# Side-chain substitutions in a minibinder against a PemK family protein

The target is a PemK family protein from Actinomycetes.

Target sequence: MYTNGEDPRPTKGAVREIHPAAAAASLEYSPDLDGLADPGEVVWAWVPYEEDPDRGKDRPLLVVGRRRRALLALMLTSKAPDRDEVDEFLPLGAGRWDRDNRESYLRLDRVFELDEDDIRREGSVLEPERFSLVVDALRGLGWR

Starting binder sequence: MLEEILKSFKELLEKMKKASGSDELQNFYQQQLEMFEQFEEAMKEVKEEKDEEEREDEDEYYYRMVRNYMKHVENYFQRIREEQQQ

In silico complex, binder last:
């Protein structure tokens, strides 16, 4: 009998981290998606820790595009960037994805590929004005 | 130099907040103003307690944060002004 697994591990396809350059080359910036998560939507997915991929937690992710059946998304965090990370973060302010109403930062340096079946959608959508800031920041990093 | 850039940027944010017709946008711009006020307070503390080399490093951090964010907000504001011209 195994009683020490308090949190179930995901049994579906895992979130995949991909290199930003590969994402930028294959990204289509079109918000016109039928019935699926759209660019601008904040979704939740289980994301493994960098140092221990057998462990992880649910994190909010901003959908910024699609690649075939997969969503491309960037991670939201309430932790401000360290000095050497400043160019890779975009302040986005608070939103419904954070019940503590903390300031959120969008991490631009880590890109995740998500399956539509592995996300949870709670209806949080970034306003078009804020999403425009995201688009401008990504274009500055070479995304198309 | 950072102080002048922050002053100019805060004036831009106040203008955008005042022009906003949505409570959500006004709250967003207000949150940004508060963040940059926190940057100013952090800079004041650095100048009082750090040597010159450490102050230059902290200035660089806040300068980059402000300039990166200001560029994105200015691009958005320019787009809004162009859409409102008749």
């Amino acid at each position: 009998m195994y009683t020490n697994g308090e949190d179930p591990r995901p049994t579906k396809g895992a979130v995949r981290e991909i290199h930003p350059a590969a994402a930028a080359a294959s990204l289509e910036y079109s918000p016109d998606l039928d019935g699926l998560a759209d660019p601008g939507e904040v979704v939740w997915a289980w994301v493994p820790y960098e140092e221990d991929p057998d462990r992880g937690k649910d994190r909010p992710l901003l959908v910024v595009g699609r690649r075939r059946r997969a969503l491309l998304a960037l991670m939201l965090t309430s932790k401000a960037p360290d000095r050497d990370e400043v160019d890779e973060f975009l302040p986005l302010g608070a939103g419904r994805w954070d019940r503590d109403n903390r300031e959120s930062y969008l991490r631009l340096d880590r890109v995740f590929e998500l399956d539509e079946d592995d996300i949870r959608r709670e209806g949080s959508v970034l306003e078009p004005e804020r999403f425009s800031l995201v688009v401008d920041a990504l274009r500055g990093l070479g995304w198309r | 130099m950072l102080e002048e850039i922050l002053k100019s940027f805060k004036e831009l944010l106040e203008k955008m907040k005042k022009a906003s017709g949505s409570d959500e946008l006004q709250n967003f711009y207000q949150q940004q103003l508060e963040m940059f006020e926190q940057f100013e307070e952090a800079m004041k503390e650095v100048k009082e307690e750090k040597d010159e080399e450490e102050r230059e490093d902290e200035d660089e951090y806040y300068y980059r944060m402000v300039r990166n964010y200001m560029k994105h907000v200015e691009n958005y504001f320019q787009r809004i002004r162009e859409e409102q011209q008749q």

All structures and binding effects here are computed rather than measured, and may be mistaken.

## Round 1: Gln31Arg

For Gln31Arg, in the binder's second helix, the model indicates essentially unaltered binding. The starting design has no reliable placement on the target, and the arginine finds no lasting partner there. The starting design remains the reference.

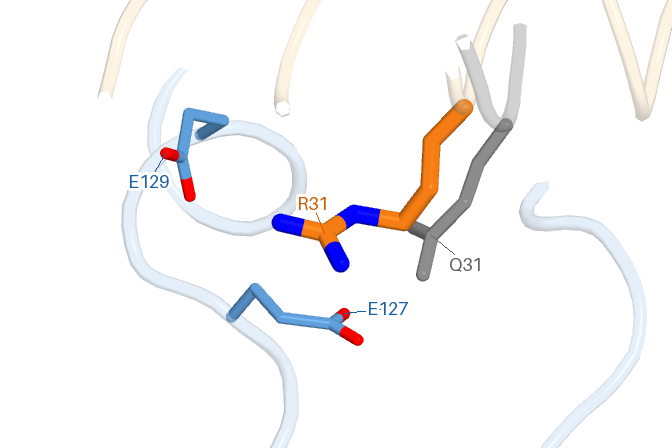
Gln31Arg near target Glu127 and Glu129, with the old binder overlaid on the new pose, the old side chain gray, the new one orange and target residues blue. Throughout, dashed lines are the polar contacts of just the one model drawn; the text counts only contacts that most of the models share.

## Round 2: Tyr61Ile

Tyr61Ile, in the third helix, is predicted to be strongly affinity-enhancing. The previously unplaced binder now docks, with Ile61 resting against the target's Pro81, Asp82, Arg83 and Val86. A compact, branched hydrocarbon probably fits this junction of loop and helix better than a long phenolic side chain. The variant becomes the reference.

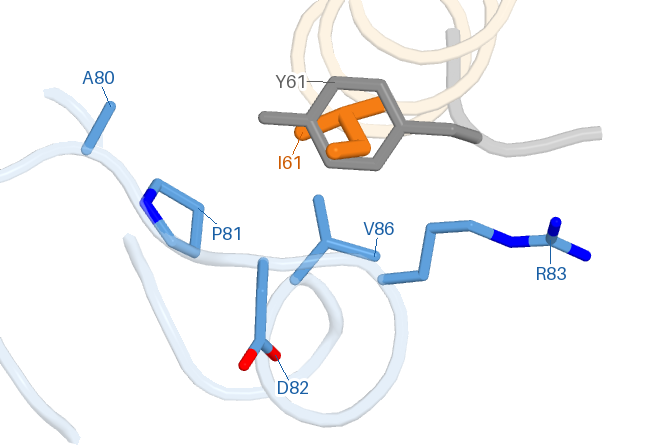
Tyr61Ile with target Pro81, Asp82, Arg83 and Val86.

## Round 3: Met35Gln

The expected effect of Met35Gln, in the second helix, is to strengthen binding. Methionine lies against the target's Leu92 and Gly93. Glutamine keeps the Leu92 contact, reaches Arg130 and hydrogen-bonds to the backbone of Pro91, which suggests that this strand rewards a polar tip. Binder Asn27 and Gln31 also gain contact with target Glu129, although some packing is lost elsewhere. The substitution is carried forward.

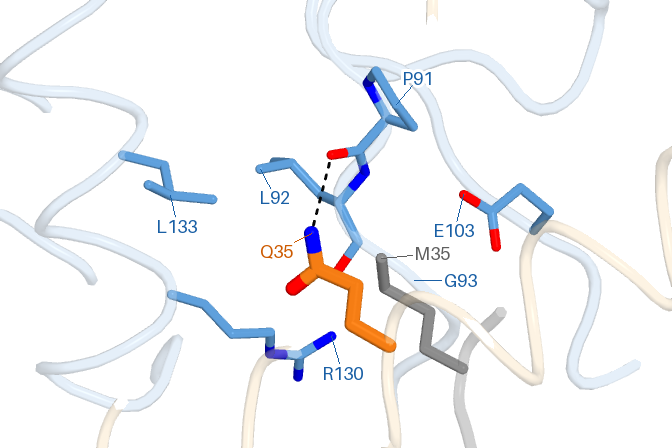
Met35Gln with target Pro91, Leu92, Gly93 and Arg130.

## Round 4: Gln35Arg

The model reports impaired binding for Gln35Arg. The backbone hydrogen bond moves from target Pro91 to Leu92, and arginine adds a salt bridge to Glu103. However, it gives up the Arg130 contact, and binder Asn27 and Gln31 lose their hold on the target. Those losses seem to outweigh the new ion pair, and Gln35 stays.

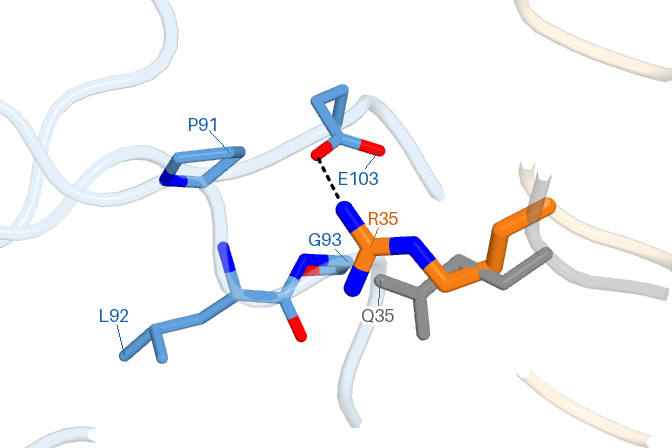
Gln35Arg near target Pro91, Leu92 and Glu103, with the old binder overlaid on the new pose.

## Round 5: Phe39Tyr

Phe39Tyr, in the second helix, is computed to be sharply affinity-lowering. Phenylalanine lies against the target's Pro91 and Glu103, with a backbone hydrogen bond to the latter; the tyrosine variant has no dependable pose. The site may lack room or a partner for the added hydroxyl. The reference keeps Phe39.

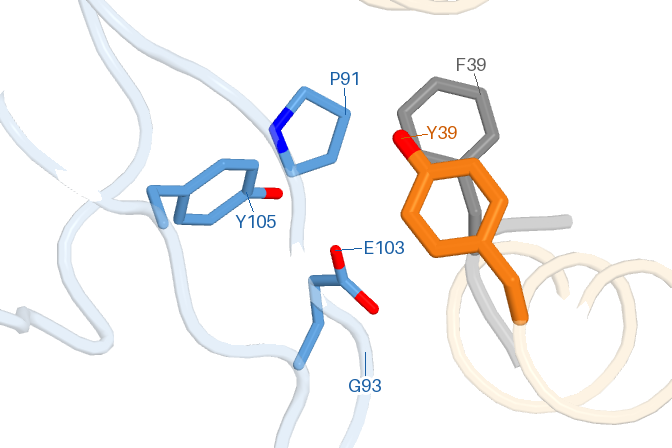
Phe39Tyr with target Pro91, Glu103 and Tyr105.

## Round 6: Arg79Glu

What Arg79Glu does to predicted binding is weaken it greatly. From the third helix, arginine forms a salt bridge with target Asp136 and touches Arg139 despite their like charges. With glutamate, the binder cannot be placed reliably, plausibly because one carboxylate would now face another at Asp136. The substitution is dropped.

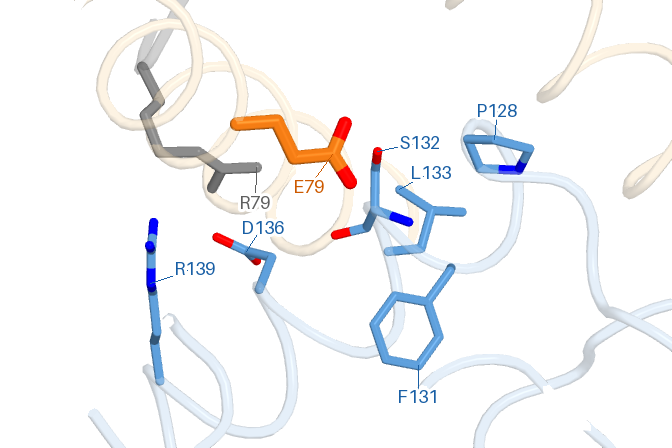
Arg79Glu near target Asp136 and Arg139, with the variant overlaid on the earlier pose.

## Round 7: Phe39Ser

Modelling of Phe39Ser gives severely impaired binding. Serine removes the ring that covers target Pro91 and Glu103, and no well-defined complex remains. Taken with the tyrosine result, this suggests a need for a large nonpolar side chain of closely matched shape. Phe39 is retained.

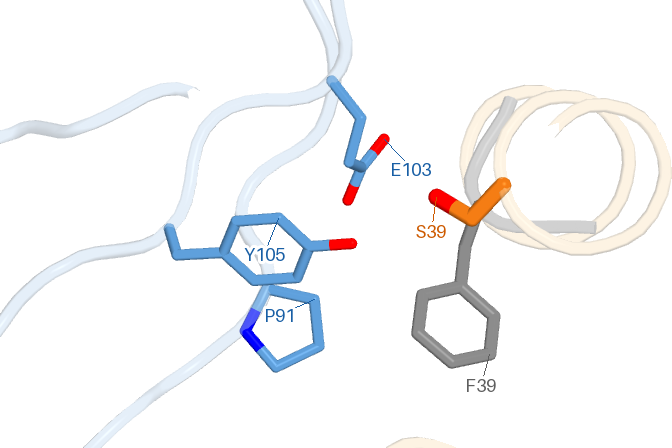
Phe39Ser near target Pro91 and Glu103, with the variant overlaid on the earlier pose.

## Round 8: Val73Tyr

Val73Tyr, in the third helix, is predicted to lower affinity substantially. Valine makes a hydrophobic contact with target Leu133, whereas tyrosine leaves the docking uncertain. The much larger ring probably crowds the meeting of the two helices. The reference is unchanged.

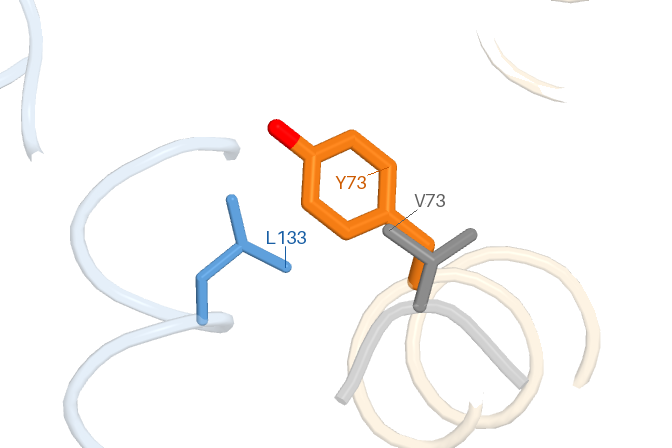
Val73Tyr with target Leu133.

## Round 9: Met65Thr

Met65Thr is expected to weaken binding greatly. Methionine extends from the third helix to the target's Pro81, Val86 and Tyr105; threonine touches only Pro91. Binder Asn27 and Gln32 also lose contacts with the target helix bearing Glu129. A short, polar side chain apparently cannot fill the space that flexible methionine occupies, and Met65 stays.

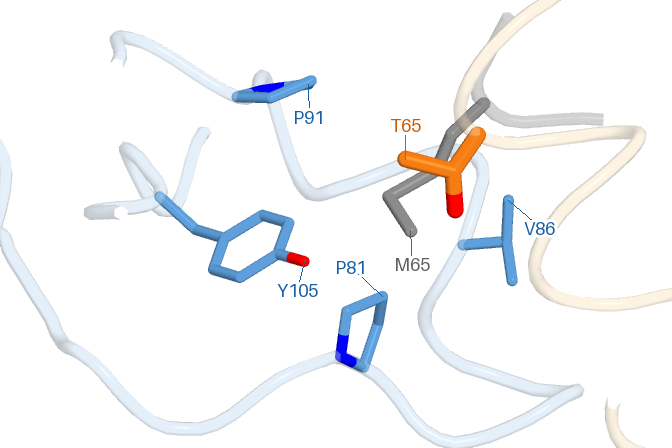
Met65Thr with target Pro81, Val86, Pro91 and Tyr105.

## Round 10: Asn75Tyr

For Asn75Tyr, in the third helix, the model indicates much poorer binding. Asparagine sits against target Asp136 and hydrogen-bonds to it, while the tyrosine variant finds no settled position. Tyrosine can also donate a hydrogen bond, but its hydroxyl likely lies too far out to replace the short amide. Asn75 is kept.

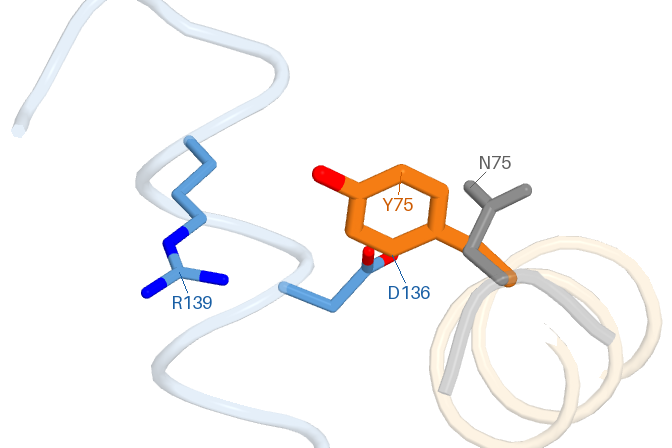
Asn75Tyr near target Asp136 and Arg139, with the variant overlaid on the earlier pose.

## Round 11: Gln31Ile

Gln31Ile is computed to be affinity-enhancing. Both side chains lie against target Glu129 and Arg130, so the partners alone do not explain the gain. Isoleucine may suit the hydrocarbon stems of these charged residues. Nearby, binder Asn27 trades packing for a hydrogen bond to Glu129, and binder Gln38 shifts its backbone hydrogen bond from target Ala94 to Asn101. This variant is the new reference.

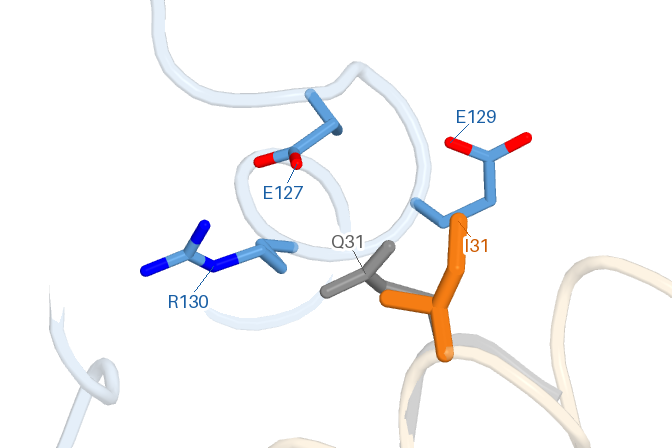
Gln31Ile with target Glu127, Glu129 and Arg130.

## Round 12: Glu58Lys

The predicted effect of Glu58Lys, in the third helix, is to weaken binding. Neither residue touches the target consistently, so the cause is presumably indirect. Hydrogen bonds rearrange elsewhere: binder Asn27 and Gln32 release target Glu129, and binder Gln35 exchanges Pro91 for Gly93 and Glu103. The reference keeps Glu58.

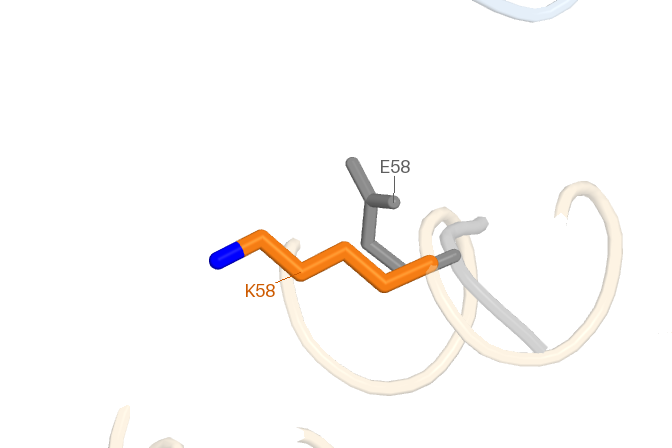
Glu58Lys, with no target residue close enough to be drawn.

## Round 13: Tyr76Arg

The model reports greatly impaired binding for Tyr76Arg, in the third helix. The tyrosine ring rests on target Ser132, and with arginine the complex is no longer well defined. A flexible, charged chain may be a poor replacement for a flat surface against the target helix. Tyr76 remains.

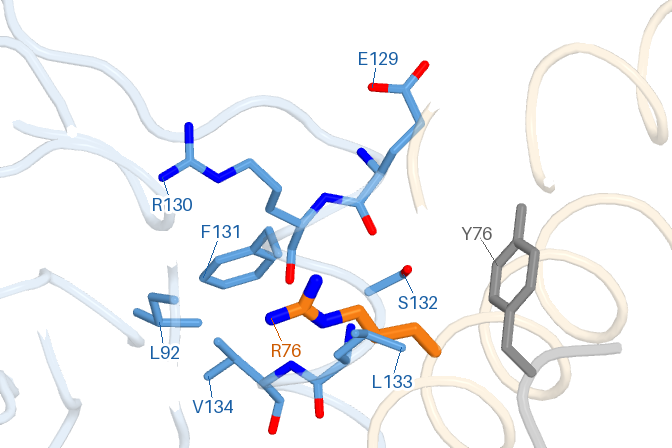
Tyr76Arg near target Ser132 and Leu133, with the variant overlaid on the earlier pose.

## Round 14: Arg79Lys

Arg79Lys is predicted to be affinity-preserving. Lysine stays near target Arg139 but no longer leans on it or forms the salt bridge with Asp136. Set beside the glutamate result, this suggests that a compatible charge matters more than that particular bridge. With no clear gain, the reference retains Arg79.

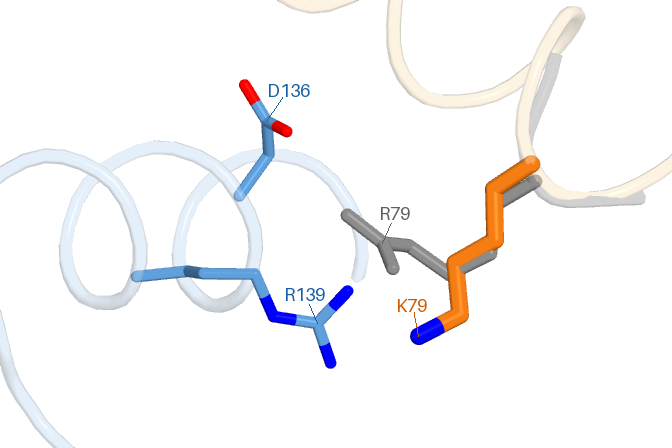
Arg79Lys with target Asp136 and Arg139.

## Round 15: Ile61Tyr

Reverting with Ile61Tyr is expected to weaken binding greatly. Isoleucine contacts target Asp82, Arg83 and Val86; tyrosine keeps the last two, and both touches Pro81 and hydrogen-bonds to its backbone. Yet binder Gln35 loses target Gly93, and binder Gln38 loses Ala94 and Asn101. The larger ring may unseat the second helix despite its own local gains. Ile61 stays.

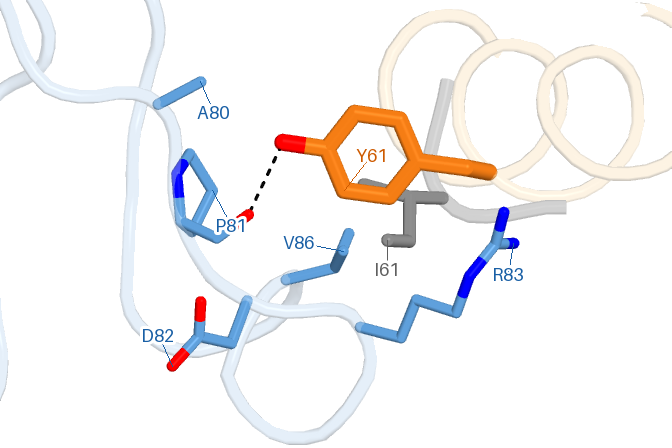
Ile61Tyr with target Pro81, Asp82, Arg83 and Val86.

## Round 16: Phe28His

Modelling of Phe28His, in the second helix, gives far weaker binding. Phenylalanine covers target Glu129 and Leu133, while the histidine variant lacks a reliable docking position. The smaller, more polar ring is probably an inferior partner for the leucine. The substitution is not adopted.

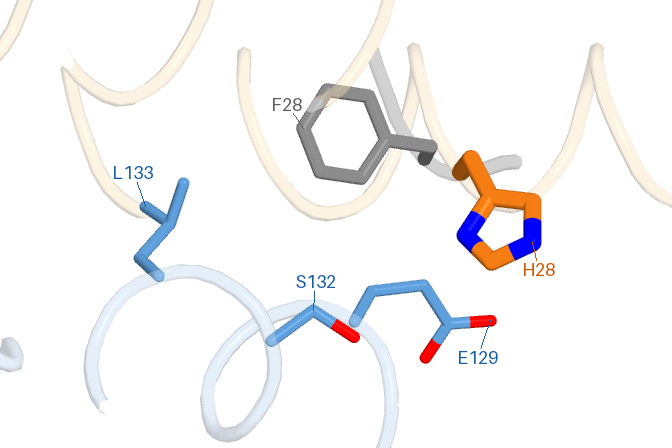
Phe28His with target Glu129, Ser132 and Leu133.

## Round 17: Asn27Gln

Asn27Gln, in the second helix, is computed to leave affinity about the same. Both amides hydrogen-bond to target Glu129, and glutamine adds some packing against it. The position seems to tolerate either length, and the reference keeps Asn27.

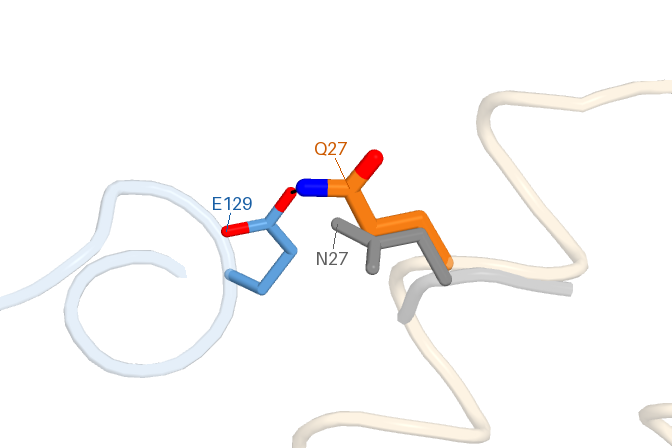
Asn27Gln with target Glu129.

## The resulting design

The best design carries Tyr61Ile, Met35Gln and Gln31Ile. It has a confidently modelled interface and is predicted to bind far better than the starting design.

Final binder sequence: MLEEILKSFKELLEKMKKASGSDELQNFYQIQLEQFEQFEEAMKEVKEEKDEEEREDEDEIYYRMVRNYMKHVENYFQRIREEQQQ

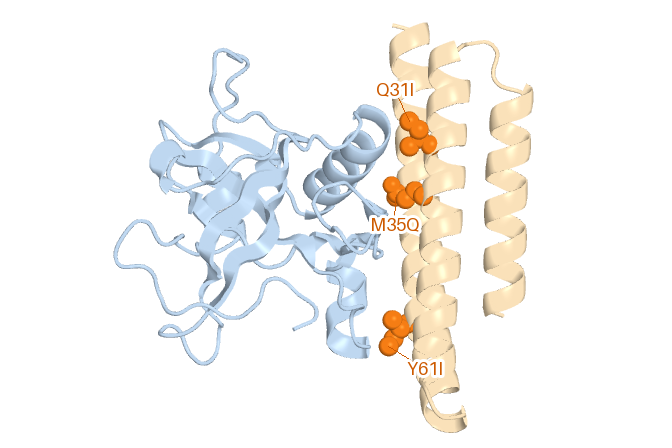
The final complex, with the target pale blue, the binder pale orange and the side chains that differ from the start as orange spheres.

## What the target asks of a binder

The predictions favor closely fitted nonpolar side chains on the binder's second and third helices. Ile61 and Met65 cover the target's Pro81 and Val86 region, Phe39 lies on Pro91 and Glu103, and Phe28 and Val73 meet Leu133. Tyr76 supplies a ring against target Ser132, and Ile31 rests on Glu129 and Arg130.

Among polar binder positions, they favor glutamine at 35 for the backbone of target Pro91, a short amide at 75 for Asp136, and arginine or lysine at 79. Either amide serves at 27. Binder Asp57 and Arg64 form salt bridges with target Arg83 and Asp87 respectively, although neither is tested by substitution.

The predictions disfavor tyrosine at binder positions 39, 61, 73 and 75, smaller polar replacements at 28, 39 and 65, arginine at 35 or 76, lysine at 58 and glutamate at 79. An added hydrogen bond or salt bridge is best judged by how the rest of the interface fares alongside it.